The target is a ferredoxin, a small iron-sulfur electron carrier, from Alphaproteobacteria. The site spans its cysteine-rich loop, a helical patch carrying a phenylalanine, and the C-terminal tail.

Target sequence: MTRLVFIEPSGNRCEIDAADGESVMQAATAKGIAGIDAECGGSCMCATCHCLVVDAVNPLPDMQSAEADTLEFTAHQMHDNSRLTCQLTVTPTMDGTVFQVIGR

Starting nanobody (VHH): QVQLQESGGGLVQAGGSLRLSCAASGSISNIIIMGWYRQAPGKQRELVAAINENGITMYANSVKGRFTISRDNAANTVYLQMNSLKPEDTAVYYCNVLEEINVYGDYEYWGQGTQVTVSS

Computed backbone of the complex, before any changes:
């Protein structure tokens, strides 16, 4: 189990235990984290799982071009620390990572 | 509910042109992306072109320079002008619409598909 922290749109901080191997979005949705919505319907162009990485002990995996393209095309604003949590797989190296939920 | 009505497919000789249309109707609040995808037999569905609410376009590399996407926001309609068609463009073409519910959620709609066949 890997510990993840989410800052919900309200400002509430929520700590969850996530199973290794699932996506960060799946872990957040399973625990009811506000502001992270259902998966997009097959186009892969939605950005509803958009979060900012506010703090991380270890570097997260590099953003691949498809993730960057989706953020640039679909998100209201892409930030230097933007990630699509559906593209992040939970690993023990992510322990203590803090995500800010911002949506599209 | 949003309904999508596609038109413009058909059979055309290589080097020819077709124009696809997709009109979205129904209870529509905020369409953020309209696009075209295609699926040839035995292949996965792939993006052809998309246009966002700001008019920015995205194209598959295989169609750049030949296909042009545009939208008419007043009519909630997206178009795909396909020029210099090749046999490898043969596929079922699907209209796709992404409606934003709020910044945290959306709805995605797909058309029924229209066959495009390019003969050599």
């Amino acid at each position: 189990m890997t510990r993840l922290v989410f800052i919900e749109p309200s400002g509430n901080r929520c700590e969850i235990d996530a199973a290794d191997g699932e996506s960060v979005m799946q872990a957040a949705t399973a625990k009811g984290i506000a502001g992270i919505d259902a998966e997009c319907g097959g186009s892969c162009m939605c950005a509803t799982c958009h979060c900012l990485v506010v703090d991380a002990v270890n570097p997260l995996p590099d953003m691949q071009s498809a993730e960057a393209d989706t953020l640039e095309f679909t998100a209201h604003q892409m930030h230097d620390n933007s990630r699509l949590t559906c593209q992040l797989t939970v690993t023990p190296t992510m322990d203590g990572t803090v995500f800010q939920v911002i949506g599209r | 509910q949003v309904q999508l009505q596609e038109s413009g497919g058909g059979l055309v000789q290589a080097g020819g042109s077709l124009r696809l249309s997709c009109a979205a109707s129904g209870s529509i609040s905020n369409i953020i992306i309209m696009g075209w995808y295609r699926q040839a037999p035995g292949k996965q569905r792939e993006l052809v072109a998309a246009i966002n609410e700001n008019g920015i376009t995205m194209y598959a590399n295989s169609v750049k320079g030949r296909f042009t996407i545009s939208r008419d926001n007043a009519a909630n309609t997206v178009y795909l002008q396909m020029n210099s068609l090749k046999p490898e463009d043969t596929a079922v073409y699907y209209c796709n619409v992404l409606e934003e519910i709020n910044v945290y959620g959306d709805y995605e709609y797909w058309g029924q598909g229209t066959q495009v066949t390019v003969s050599s």

Nobody measured binding here, so every structure and outcome below is a computational prediction. Numbering runs sequentially along each chain rather than by an antibody scheme. Each step mutated the baseline, meaning the best nanobody so far.

Step 1 was V103Q/G105K/A-for-D at position 106 (D106A), and predicted affinity rose sharply. Binder Q103 kept the backbone hydrogen bond to target R104 and added a bond to the backbone of target I102, while the new lysine lay against target E39. Adding a positive charge and removing a negative one plausibly suited the target's acidic D37 and E39, though no mutation can be credited alone. Binder M58 also reached target D69, while framework Y37 and W110 lost their hydrogen bonds to the cysteine-rich loop. This became the baseline.

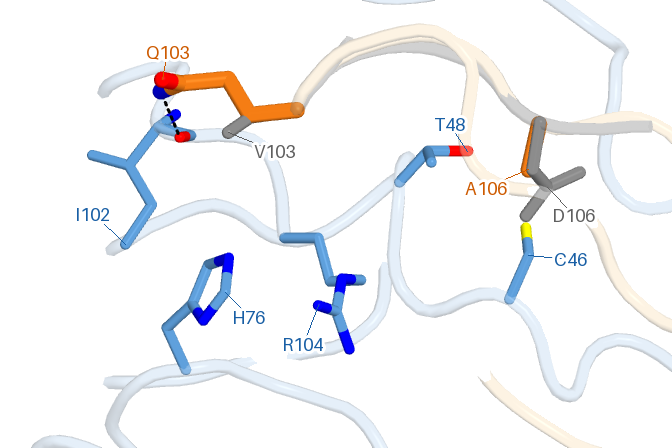
V103Q and D106A with target C46, T48, I102 and R104, showing old side chains in gray, new ones in orange and target residues in blue. Dashes in these pictures mark polar contacts in a single prediction; some don't hold up in repeat predictions, and the text doesn't count them.

In step 2, the K105Y/A106W variant showed much poorer predicted binding. It could not be placed reliably on the target. It gave up the lysine beside target E39, and two aromatic rings may have been too bulky there.

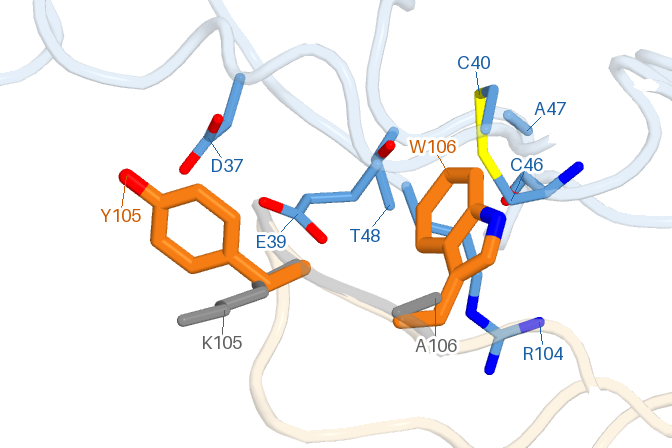
K105Y/A106W laid onto the earlier pose, with target D37, E39, C46 and T48.

Step 3, N52D/E53D/E108R, was predicted to make the nanobody far looser than the baseline. No dependable pose emerged. Binder N52 had bonded to the backbone of target F73, binder E53 had paired with target R104, and binder E108 had bonded to target G42 and S43. Arginine cannot accept hydrogen bonds as glutamate does, which is one possible cause.

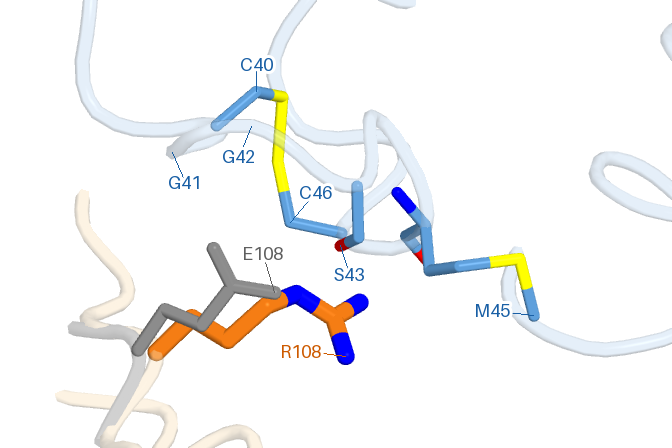
E108R laid onto the earlier pose, with target G41, G42 and S43.

Under E100L/A106H, step 4, computed affinity went down. Binder H106 made hydrogen bonds to target D37, E39 and T48. Binder L100 still touched target R104 but could not form glutamate's salt bridge, a loss that may have outweighed the histidine's gains.

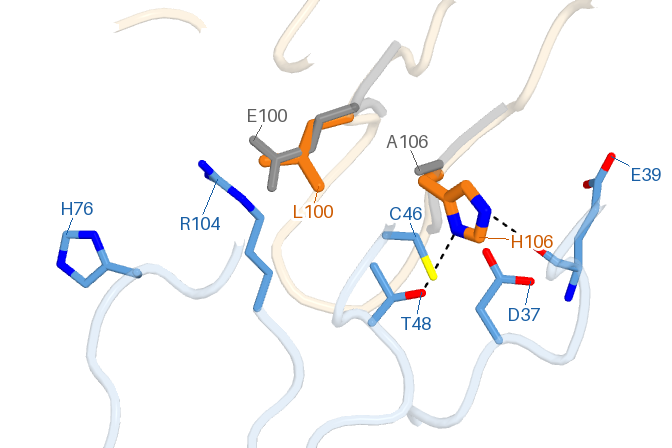
E100L/A106H with target D37, E39, T48 and R104.

The I32R/E100P/K105N variant of step 5 bound much more poorly in the prediction. Its position on the target was uncertain. Binder I32 and E100 had both contacted target R104, so adding a positive charge while removing the acid probably disfavored that arginine. Proline may also have distorted CDR3.

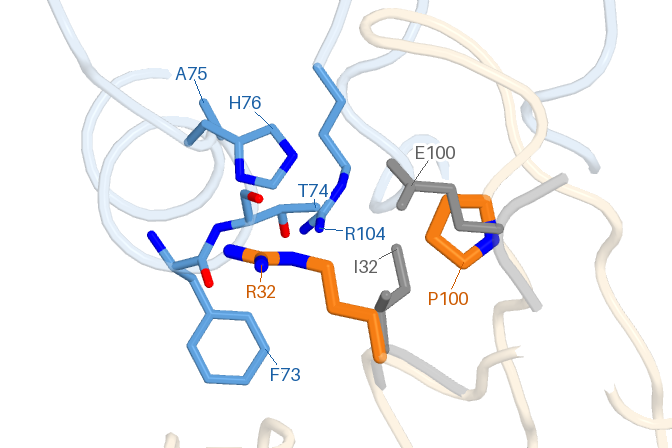
I32R and E100P laid onto the earlier pose, with target F73, H76 and R104.

Step 6, I56V/Q103K/Y104V, gave what was modelled as a far looser binder. Binder Y104 had stretched across target P9, G35, V101, I102 and G103, of which valine reached only G35. Binder K103 also lost glutamine's bond to target I102, while V56 stayed against target F73. The missing ring seemed the likeliest cause.

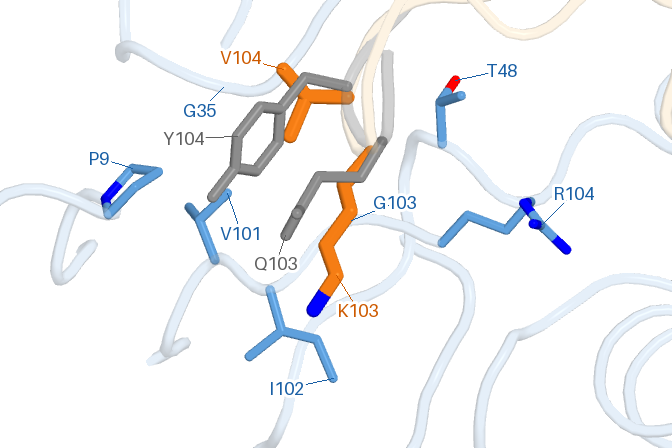
Q103K and Y104V with target P9, G35, I102 and R104.

With I32L/N52F/E108K in step 7, expected affinity fell steeply. The prediction did not settle on a convincing complex. As in step 3, binder N52 and E108 were both replaced, suggesting that their hydrogen bonds to the target mattered, although neither was tested alone.

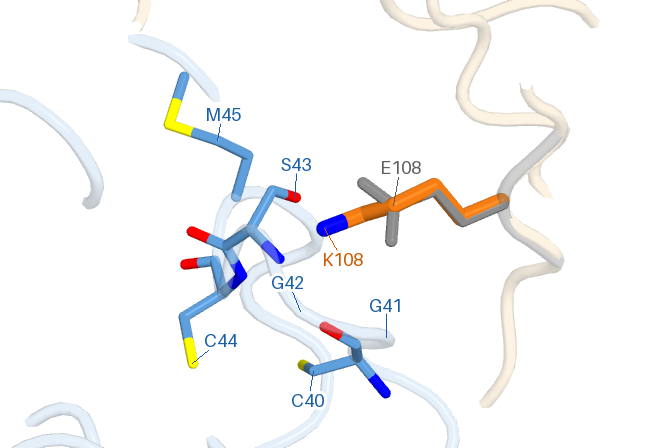
E108K laid onto the earlier pose, with target G41, G42 and S43.

In step 8, the S29F/L98I/Q103V variant showed better predicted binding. Binder I98 touched target M45 as well as C46, so its different branching may have fitted those sulfur-containing residues better. Restoring valine at binder position 103 traded the bond to target I102 for packing against target G103 and R104, with the backbone bond intact. Binder F29 made no lasting contact. All three mutations were carried forward.

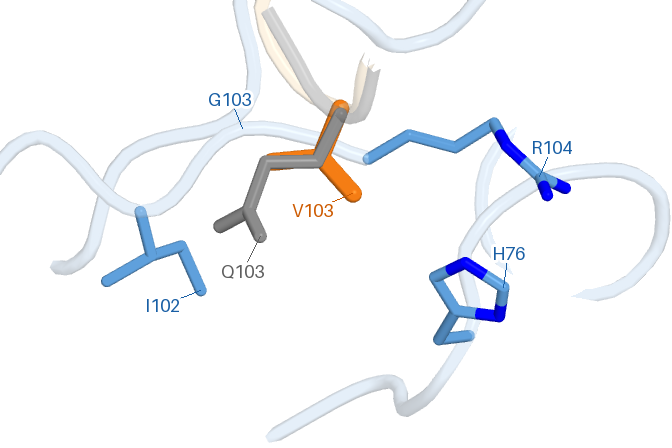
Q103V with target H76, I102, G103 and R104.

Step 9, N54R/I56K, was predicted to make the nanobody tighter than the baseline. Binder N54 had made no consistent contact, whereas arginine reached the backbone of target F73 with a hydrogen bond. Binder K56 rested against that phenylalanine, which isoleucine had only grazed. The longer side chains apparently gained enough to offset bringing binder R54 near the positive target R104. This became the baseline.

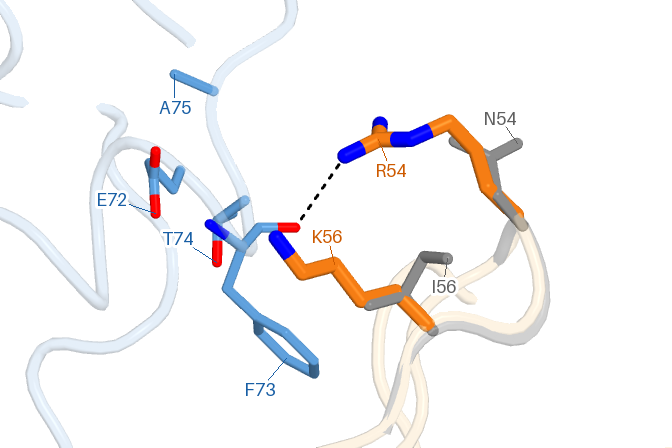
N54R/I56K with target E72, F73 and T74.

Under E53W/M58Q/V103K, step 10, modelled affinity dropped a long way. Binder W53 touched target T74 but gave up the salt bridge to target R104. Binder Q58 lost target M45, and binder K103 lost target G103. New bonds elsewhere, to target D37 and H76, apparently could not replace the charge pairing and nonpolar packing.

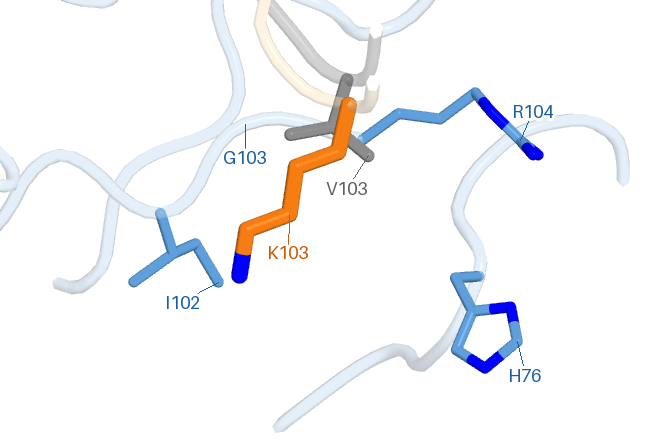
V103K with target H76, I102, G103 and R104.

The E100D/Y104L variant in step 11 showed far poorer computed binding. Binder L104 retained target P9 and G35 but no longer reached target V101, I102 or G103. The shorter binder D100 kept its salt bridge to target R104, although binder E53 lost its own. Both losses pointed to a weaker hold on the tail.

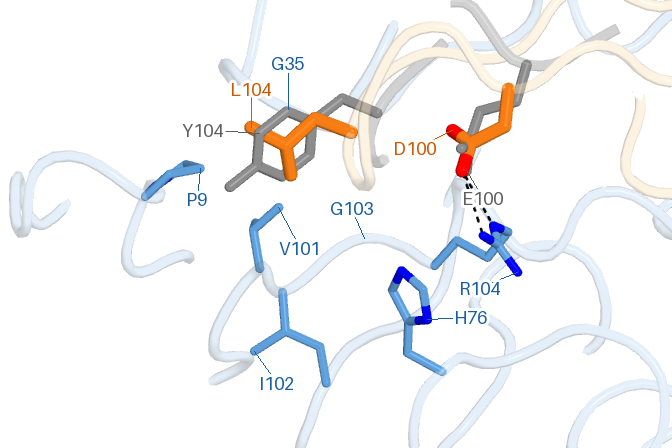
E100D/Y104L with target P9, G35, I102 and R104.

Step 12, T57S/E100D/Y104D, left the nanobody much looser by prediction. There was no trustworthy pose to inspect. Binder T57 had only brushed target F73, so the stronger suspect was the small, charged aspartate facing the largely nonpolar patch that tyrosine had covered.

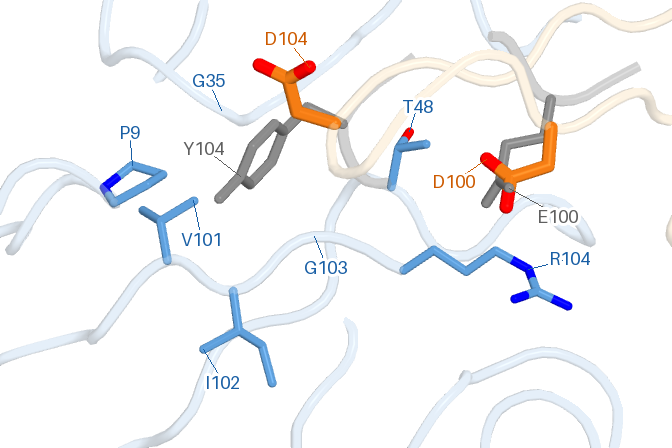
E100D and Y104D with target P9, G35, I102 and R104.

With M58L/V103P/K105R in step 13, predicted affinity declined. Binder R105 gained a salt bridge to target D37. However, binder L58 lost target M45, and binder P103 stopped packing against target R104 despite keeping the backbone bond. The packing may have been worth more than the added charge pair.

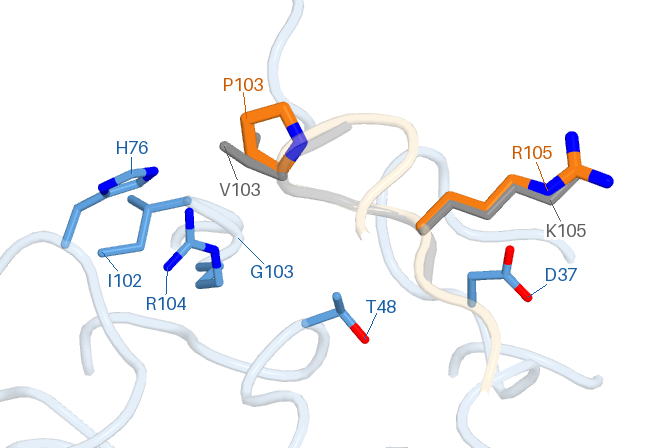
V103P and K105R with target D37, G103 and R104.

In step 14, the A50Y/R54L/Y104K variant showed much poorer modelled binding. It found no well-defined placement. Tyrosine may have crowded target F73 where alanine had fitted, leucine had no side-chain donor for that residue's backbone, and lysine replaced the ring lying on the target's tail.

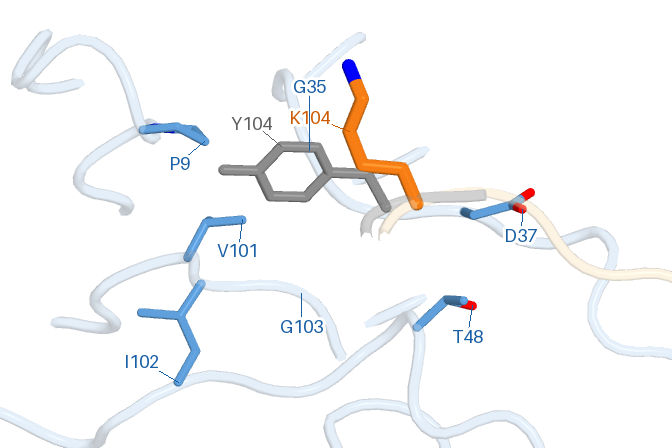
Y104K with target P9, G35, V101 and I102.

Step 15, I98M/Y104I, was computed to give a far looser binder. Binder M98 kept target M45 and C46 but lost C40. Binder I104, like valine earlier, touched only target G35, suggesting that hydrophobicity could not substitute for tyrosine's reach.

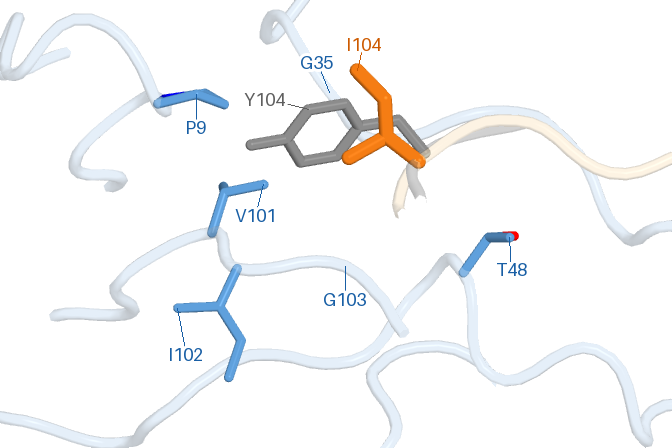
Y104I with target P9, G35, V101 and I102.

Under I32T/Y104F/Y107R, step 16, expected affinity fell sharply. Binder F104 kept all of tyrosine's packing partners, binder T32 still touched target R104, and R107 lost only a glancing contact with target C40. Those contacts explain little of the drop. Binder E100 and V103 did lose packing against the tail, but the missing hydroxyl cannot be singled out as the cause.

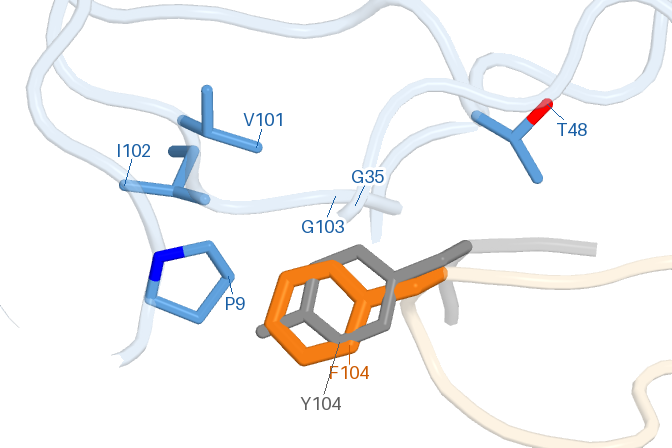
Y104F with target P9, G35, V101, I102 and G103.

The best design overall came from step 9 and carried S29F/N54R/I56K/L98I/G105K/D106A. It was predicted to bind far better than the starting nanobody, with moderate confidence in the modelled interface.

Final sequence: QVQLQESGGGLVQAGGSLRLSCAASGSIFNIIIMGWYRQAPGKQRELVAAINERGKTMYANSVKGRFTISRDNAANTVYLQMNSLKPEDTAVYYCNVIEEINVYKAYEYWGQGTQVTVSS

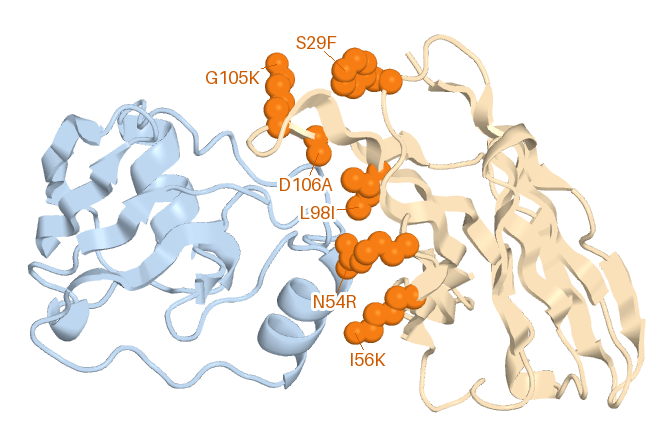
The final complex, with the target in pale blue, the binder in pale orange and side chains that differ from the start as orange spheres.

For your own binder, the predictions favor holding three parts of this target together. At the tail, keep binder Y104 spread over target P9, G35 and V101 to G103, and surround target R104 with the binder's nonpolar I32 and V103 and acidic E53 and E100. Around target F73, they favor a small binder A50, hydrogen bonds from N52 and R54, and packing from I33, K56 and M58. At the cysteine-rich loop, they favor a branched binder I98 and an acidic E108, with K105 and a small A106 nearby.

They argue against replacing binder Y104, removing the acids beside target R104, reversing the charge at binder 108, or adding bulk at binder 50 or 106. Extra bonds to target D37 did not rescue variants that lost contacts elsewhere. Since every step combined mutations, each single-position preference remains an inference.